User: What chemical problem does this site pose? The target is a type II toxin-antitoxin system RatA family toxin from Methylicorpusculum, possibly just one domain of it.

Target sequence: MTRFSRQVTLKYSPDQMYDLVNDVSAYASFIPLCSRSEVHEKSDNKLTATIAIAKGRVGFSFTTLNRMEKGQQIRMQLVSGPFKSLTGLWTFNPLESDGCLVSVEFDFEFANKLLAVAFSQIFIQVCESMIEAFKKQAKVRYDHL

Starting minibinder: DDEEFFREFFERYGFPYEDFLEFLREQIREAREAGASEELIRQKEEVGRMVERYMERRRRARQ

Predicted structure:
């Protein structure tokens, strides 16, 4: 079992950061190594999506069911993929001043040791780059307002 | 059984085994440059050897 955990404070509101993170269909346009991002179903509180991670021709995809509380949290669970288990939690907390504390935790275990050796490094690289990609994309999306 | 695993693996993910071997070599290169443990590097090297043995068996079975 591997845990990835990060926190970042940003000047954007919880609603703005929630909307950015919840816009899963846009991920492939700005997250490095994300080769495909497809939303299959979406309502106010649930979303299913498939994310593909690739470097060259080598990669894998996985599908999650996300349960959302608008502007507050996104809870992710595995539907399918090369994992024995995958869960995620995004939280968006207001700062006493303006801004947002964005927190993410992923807990995962690949389905077997060979898959872990093959894919853990690229998956962690995507998780690391995703945080920086969201910071940059928030500027693109919100600073001109 | 490594053979059954890799047969299912390459069928499922659909990329050529040569691309996967190059992917592993690049991962090993990056890991060494970052100062990763010898154990991590050895694990990736072992997977590469398993894939090479799998492909040698397939080549022989087709002849």
């Amino acid at each position: 079992m591997t845990r990835f955990s990060r926190q970042v404070t940003l000047k954007y509101s919880p609603d703005q950061m929630y909307d950015l993170v919840n816009d899963v269909s846009a991920y492939a346009s700005f997250i490095p190594l994300c080769s495909r991002s497809e939303v299959h179903e979406k309502s106010d509180n649930k979303l299913t999506a498939t994310i593909a991670i690739a470097k060259g021709r080598v990669g894998f995809s996985f599908t999650t069911l996300n349960r959302m509380e608008k502007g507050q949290q996104i809870r992710m669970q595995l539907v399918s993929g090369p994992f024995k288990s995958l869960t995620g939690l995004w939280t968006f907390n207001p700062l006493e001043s303006d801004g947002c504390l964005v927190s993410v935790e992923f807990d995962f275990e690949f389905a077997n040791k060979l898959l872990a050796v093959a894919f853990s490094q690229i998956f962690i690289q995507v998780c690391e780059s995703m945080i920086e990609a969201f910071k940059k994309q928030a500027k693109v999306r919100y600073d001109h307002l | 059984d490594d053979e059954e695993f890799f047969r299912e693996f390459f069928e499922r993910y659909g990329f050529p085994y040569e691309d996967f071997l190059e992917f592993l070599r690049e991962q090993i290169r990056e890991a060494r440059e970052a100062g990763a443990s010898e154990e991590l590097i050895r694990q990736k090297e072992e997977v590469g050897r398993m894939v090479e043995r799998y492909m040698e068996r397939r080549r022989r079975a087709r002849q």

Reply: A binder must cover a greasy surface while accommodating the polar groups around it. The target presents helical L114, L115, V117, A118, F119 and I122 and strand residues V58 and F60, bordered by positive K55, R57 and K113 and neutral Q121 and Q125. Every structure and outcome here comes from a prediction model, not from measurement.

Residues we discuss below position 55 are the binder's, and the rest are the target's. Each trial changes the parent, meaning the best design so far.

User: What does E30K+Q43L do to the starting design?

Reply: It ranks far worse. In binder helix 2, E30 forms a salt bridge with target K55 and hydrogen bonds with Q121 and Q125. Lysine loses these and puts positive charge beside K55. L43 in helix 3 fits more closely against V117, but repulsion plausibly outweighs that.

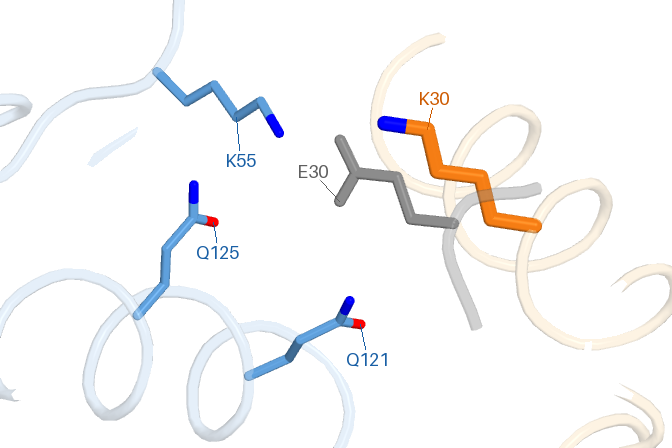
E30K near target K55, Q121 and Q125, with the old side chain gray, the new one orange and target residues blue. Throughout, dashed lines are the polar contacts of just the one model drawn; some don't hold up in repeat predictions, and the text doesn't count them.

User: And F5D+D19Y?

Reply: The modelled interaction gets much weaker. F5 in helix 1 rests against target L114, whereas aspartate only grazes N112. Y19 in helix 2 hydrogen-bonds to R57 but gives up aspartate's salt bridge. Either loss could matter.

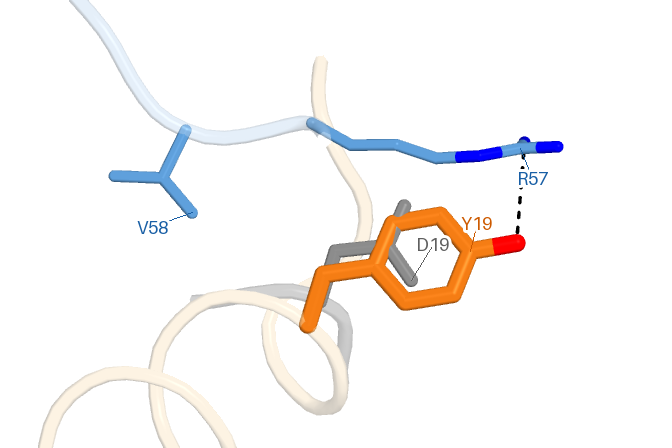
D19Y with target R57 and V58.

User: What about K44F+V47R in helix 3?

Reply: This is predicted to be severely damaging. In the parent, both residues touch target V117, and K44 hydrogen-bonds to its backbone and to Q121. The variant has no reliable placement. Phenylalanine cannot donate those bonds, and arginine may be costly to bury.

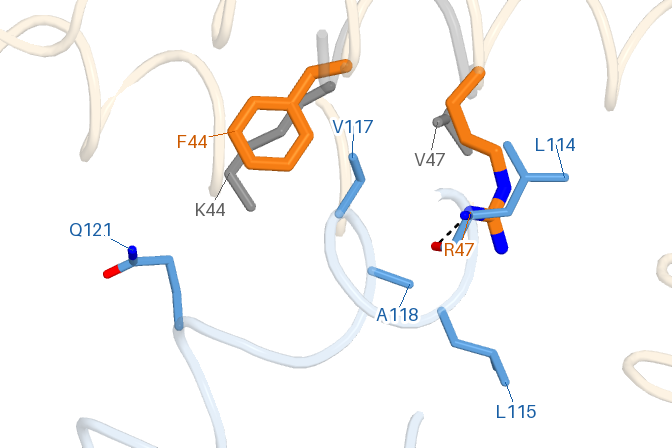
K44F+V47R with target L114, L115, V117, A118 and Q121.

User: How does E30K+M50R fare?

Reply: It is far inferior by the score. The model cannot settle on a bound arrangement, so the new contacts are unknown. E30's partnership with K55 is again removed, while M50, which brushes L114, becomes charged near a hydrophobic surface.

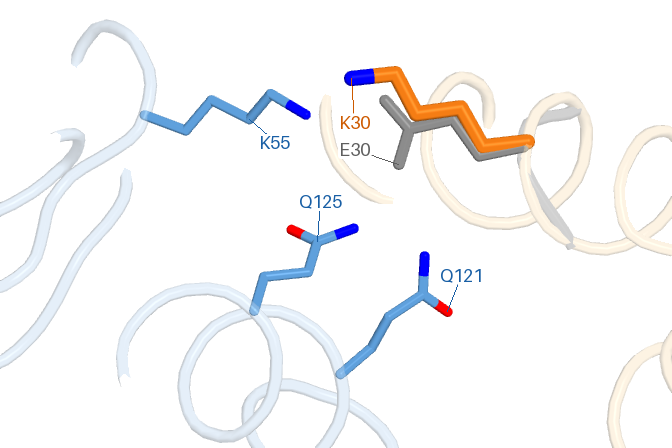
E30K with target K55, Q121 and Q125, the variant laid onto the parent's pose.

User: What happens with F15E+K44L?

Reply: The variant is predicted to bind far more weakly, and its position is uncertain. Loop residue F15 normally covers target V58, an unlikely home for a carboxylate. Leucine also lacks K44's hydrogen-bonding group, so the blame cannot be assigned.

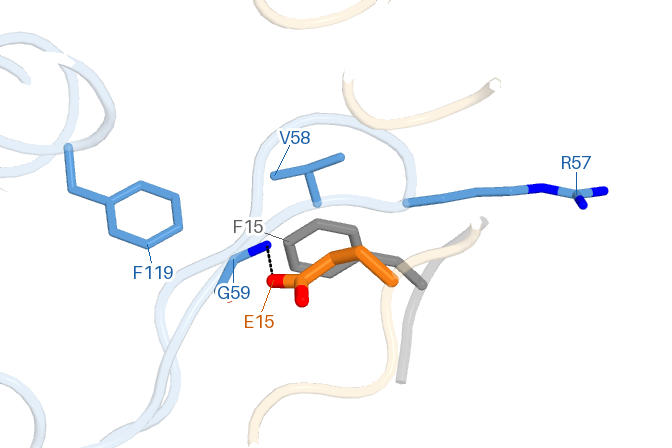
F15E with target R57, V58, G59 and F119.

User: And F5W+E30K?

Reply: It ranks much worse. W5 lies against target A111 and N112 instead of L114, and K30 again faces K55. Large losses with different partners make the charge reversal a likely culprit, though it is never tested alone.

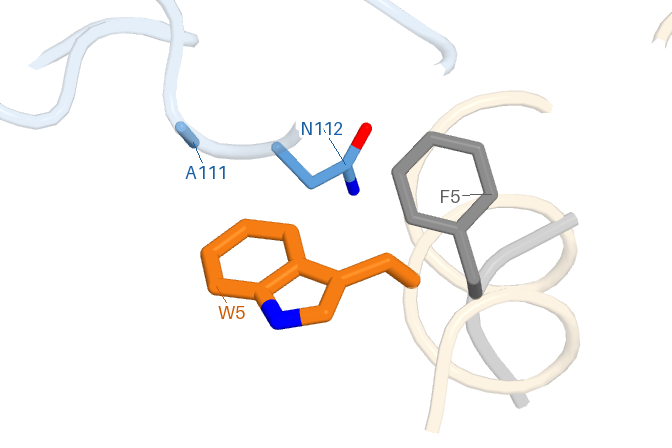
F5W with target A111 and N112, the parent laid onto the new pose.

User: What does Q43E+K44Y give?

Reply: The modelled interaction weakens greatly. E43, like glutamine, hardly reaches K113 or V117. Y44 retains contact with V117 but loses lysine's hydrogen bonds, and binder Q27 loses its bond to the A118 backbone. Disruption of this polar network may explain the drop.

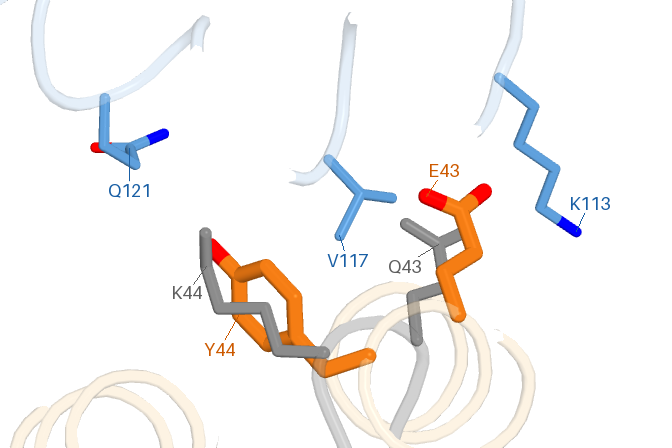
Q43E+K44Y with target K113, V117 and Q121.

User: How about D19E+F23Y in helix 2?

Reply: The pair is predicted to be tolerated, ranking about level, and the parent stays. E19 preserves the R57 salt bridge. Y23 keeps phenylalanine's contacts with K55 and V58, loses I122, and bonds to the A118 backbone as Q27 lets go of it. These exchanges may roughly cancel.

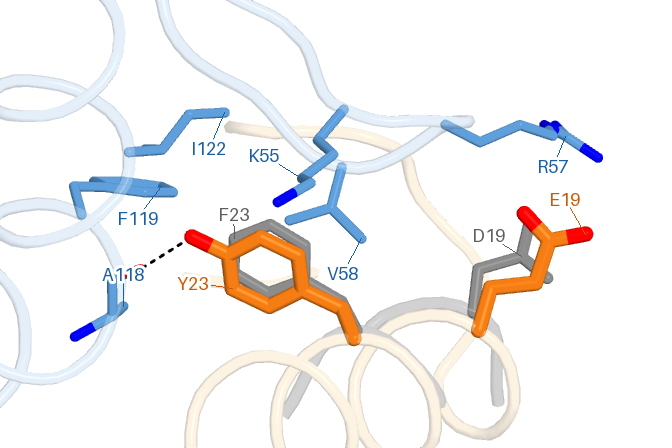
D19E+F23Y with target K55, R57, V58, A118, F119 and I122.

User: And F15N+K44Q?

Reply: This is much inferior by the score. N15 only skims V58, where phenylalanine made solid contact, and binder Y13 leaves F60 and F119. Q44 still reaches V117 and bonds to Q121, but misses the backbone bond. Lost hydrophobic cover is one plausible cause.

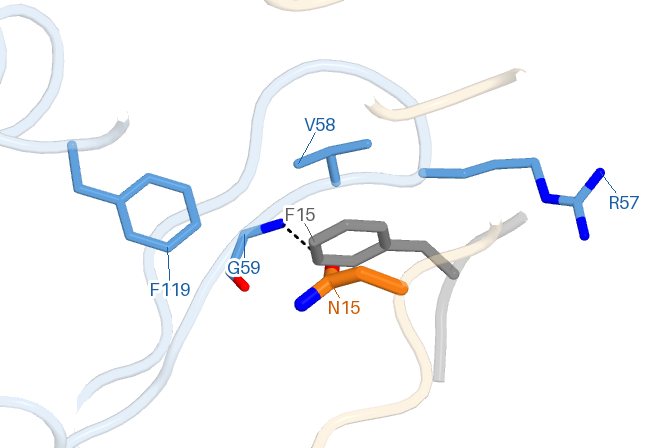
F15N with target R57, V58, G59 and F119.

User: What about F5Y+Y13N in helix 1?

Reply: It is predicted to bind far more tightly and becomes the parent. Y5 moves from L114 to A111 and L115, while binder D2 gains contact with L114 and a backbone hydrogen bond with N112. N13 gives up tyrosine's contacts with F60 and F119, just grazing G59. The helix may seat better, but neither change can claim sole credit.

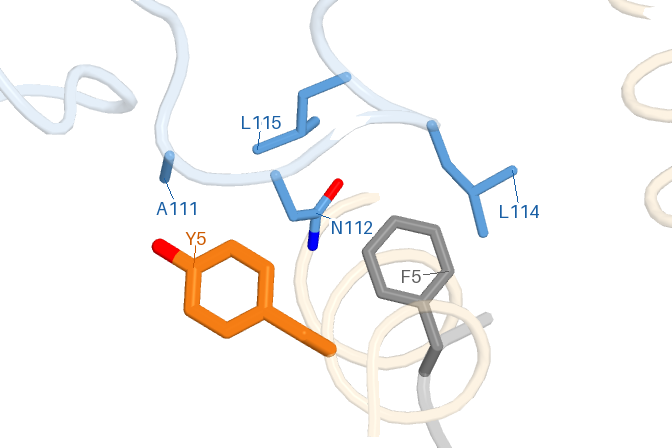
F5Y with target A111, N112, L114 and L115.

User: What does E3H+Q43E do to this parent?

Reply: It ranks far worse, although E43 trades glutamine's V117 contact for a salt bridge with K113. E3 lightly touches L114, H3 has no lasting contact, and neighbouring D2 loses its hold on N112 and L114. The new bridge may not repay loosening the start of helix 1.

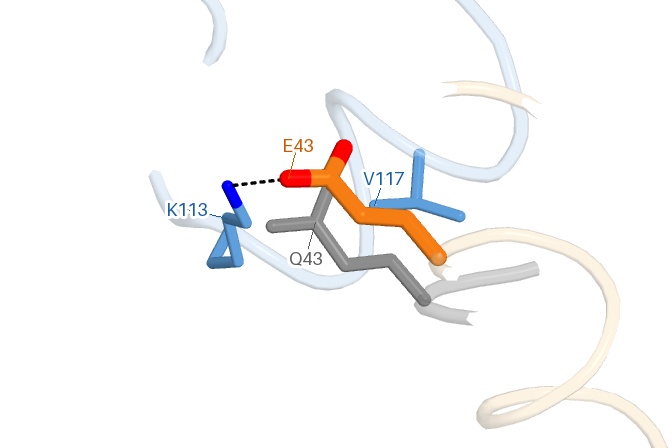
Q43E with target K113 and V117.

User: And V47L+Y54M?

Reply: The modelled interaction gets stronger, and this becomes the parent. Valine touches only V117, while the longer leucine also reaches L114 and A118. Neither residue at position 54 steadily contacts the target, so fuller hydrophobic packing at 47 is the likelier explanation, though unproven.

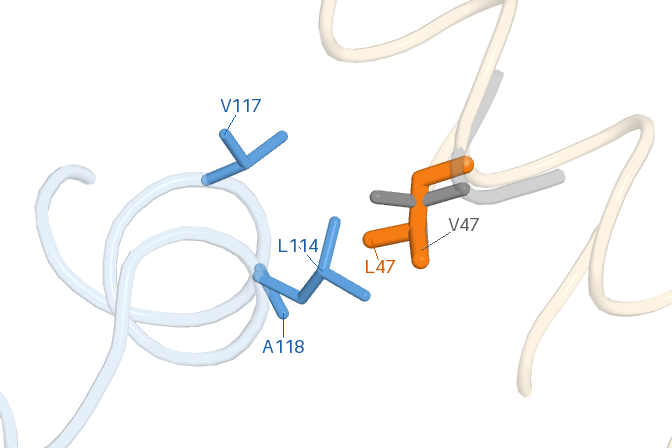
V47L with target L114, V117 and A118.

User: How does F6M+F9Y fare in helix 1?

Reply: It is inferior by the score. M6 keeps L114 but loses L115. Y9 keeps F119 and bonds to the G59 backbone, but leaves P82 and L115. Binder F15 also loses V58 and G59. A new hydrogen bond apparently cannot replace that much nonpolar contact.

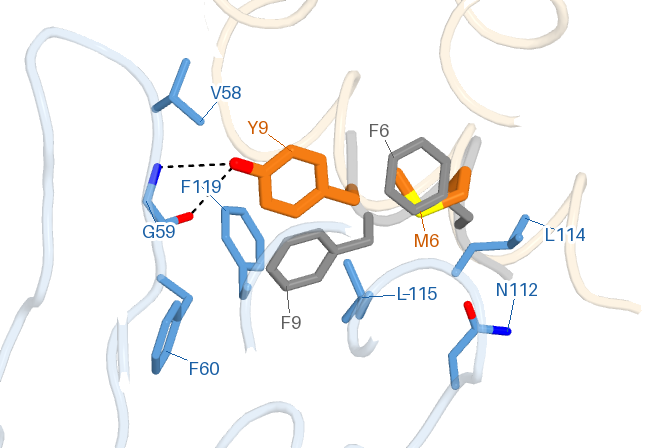
F6M+F9Y with target V58, G59, F60, N112, L114, L115 and F119.

User: What about Q43K+K44L?

Reply: It ranks about the same and is not kept. Both positions still touch V117, although L44 loses lysine's hydrogen bonds. Those bonds therefore look dispensable here, which cautions against blaming them for earlier losses. L47 or the neighbouring positive charge might compensate, but the contacts do not settle it.

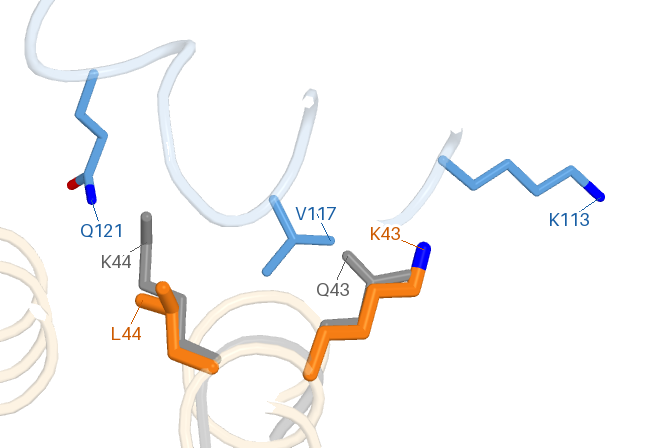
Q43K+K44L with target K113, V117 and Q121.

User: And Y5E+E30M?

Reply: Predicted binding is essentially unchanged, so the parent stays. E5 replaces the ring's packing with a hydrogen bond to N112. M30 loses the K55 salt bridge and only brushes Q121 and Q125. This suggests that E30K's trouble comes more from adding repulsion than from removing attraction, although the parents differ.

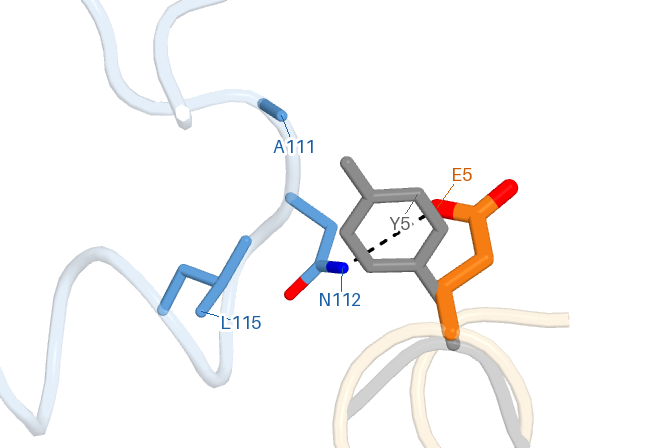
Y5E with target A111, N112 and L115.

User: What happens with F23Y+L47R?

Reply: It is predicted to be highly damaging, with no dependable bound structure. In the parent, F23 contacts K55, V58, F119 and I122, and L47 covers L114, V117 and A118. F23Y appeared in a tolerated pair, while both variants with R47 fall sharply, pointing toward charge in that hydrophobic patch.

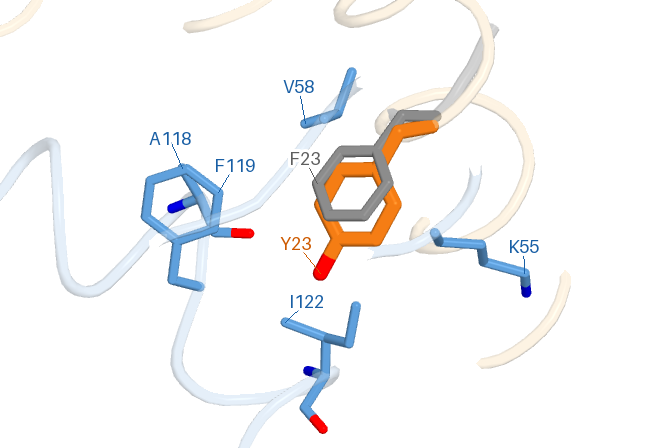
F23Y with target K55, V58, A118, F119 and I122, the variant laid onto the parent's pose.

User: And Y5F+Q43R?

Reply: It is about equal by the score and is not carried forward. F5 keeps tyrosine's contacts with A111, N112 and L115, and R43 touches V117 as glutamine does. The hydroxyl seems unnecessary, hinting that Y13N contributes to the earlier gain.

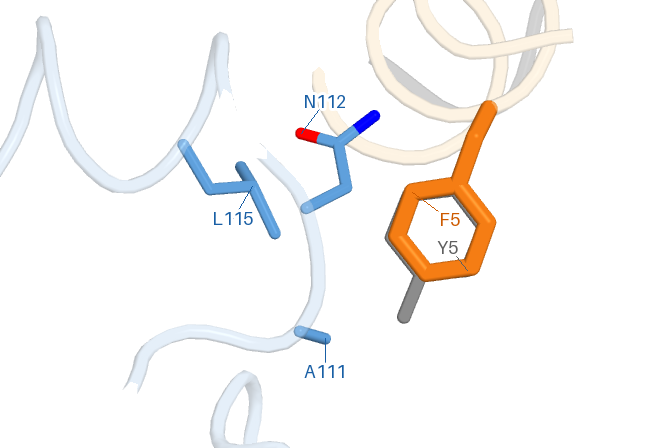
Y5F with target A111, N112 and L115.

User: Which design is best overall, and what does this target want?

Reply: The best carries F5Y+Y13N+V47L+Y54M. It ranks far better than the start and has a confidently predicted interface.

Final sequence: DDEEYFREFFERNGFPYEDFLEFLREQIREAREAGASEELIRQKEELGRMVERMMERRRRARQ

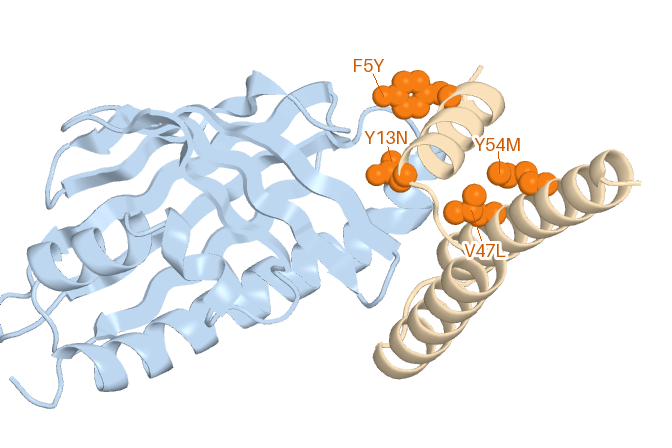
The final complex, with the target pale blue, the binder pale orange and side chains that differ from the start as orange spheres.

The predictions favor broad hydrophobic cover: binder F6 and F9 over target L114, L115 and F119, aromatic rings at 15 and 23 around V58, and leucine at 47 against L114, V117 and A118. They also favor the helix 1 arrangement seen with N13, in which D2 meets N112.

At the rim, the best model places binder E26 and E30 beside K55, with Q27 and K44 bonding to the target helix. Positions 5, 30, 43 and 44 accept some alternatives in the improved parent, and an acid at 19 suits R57.

The predictions argue against lysine at 30, arginine at 47, polar replacements for F15 and glutamate at 43. Since all changes come in pairs, these preferences are inferences. A new salt bridge or hydrogen bond is a poor bargain in these models when surrounding packing is lost.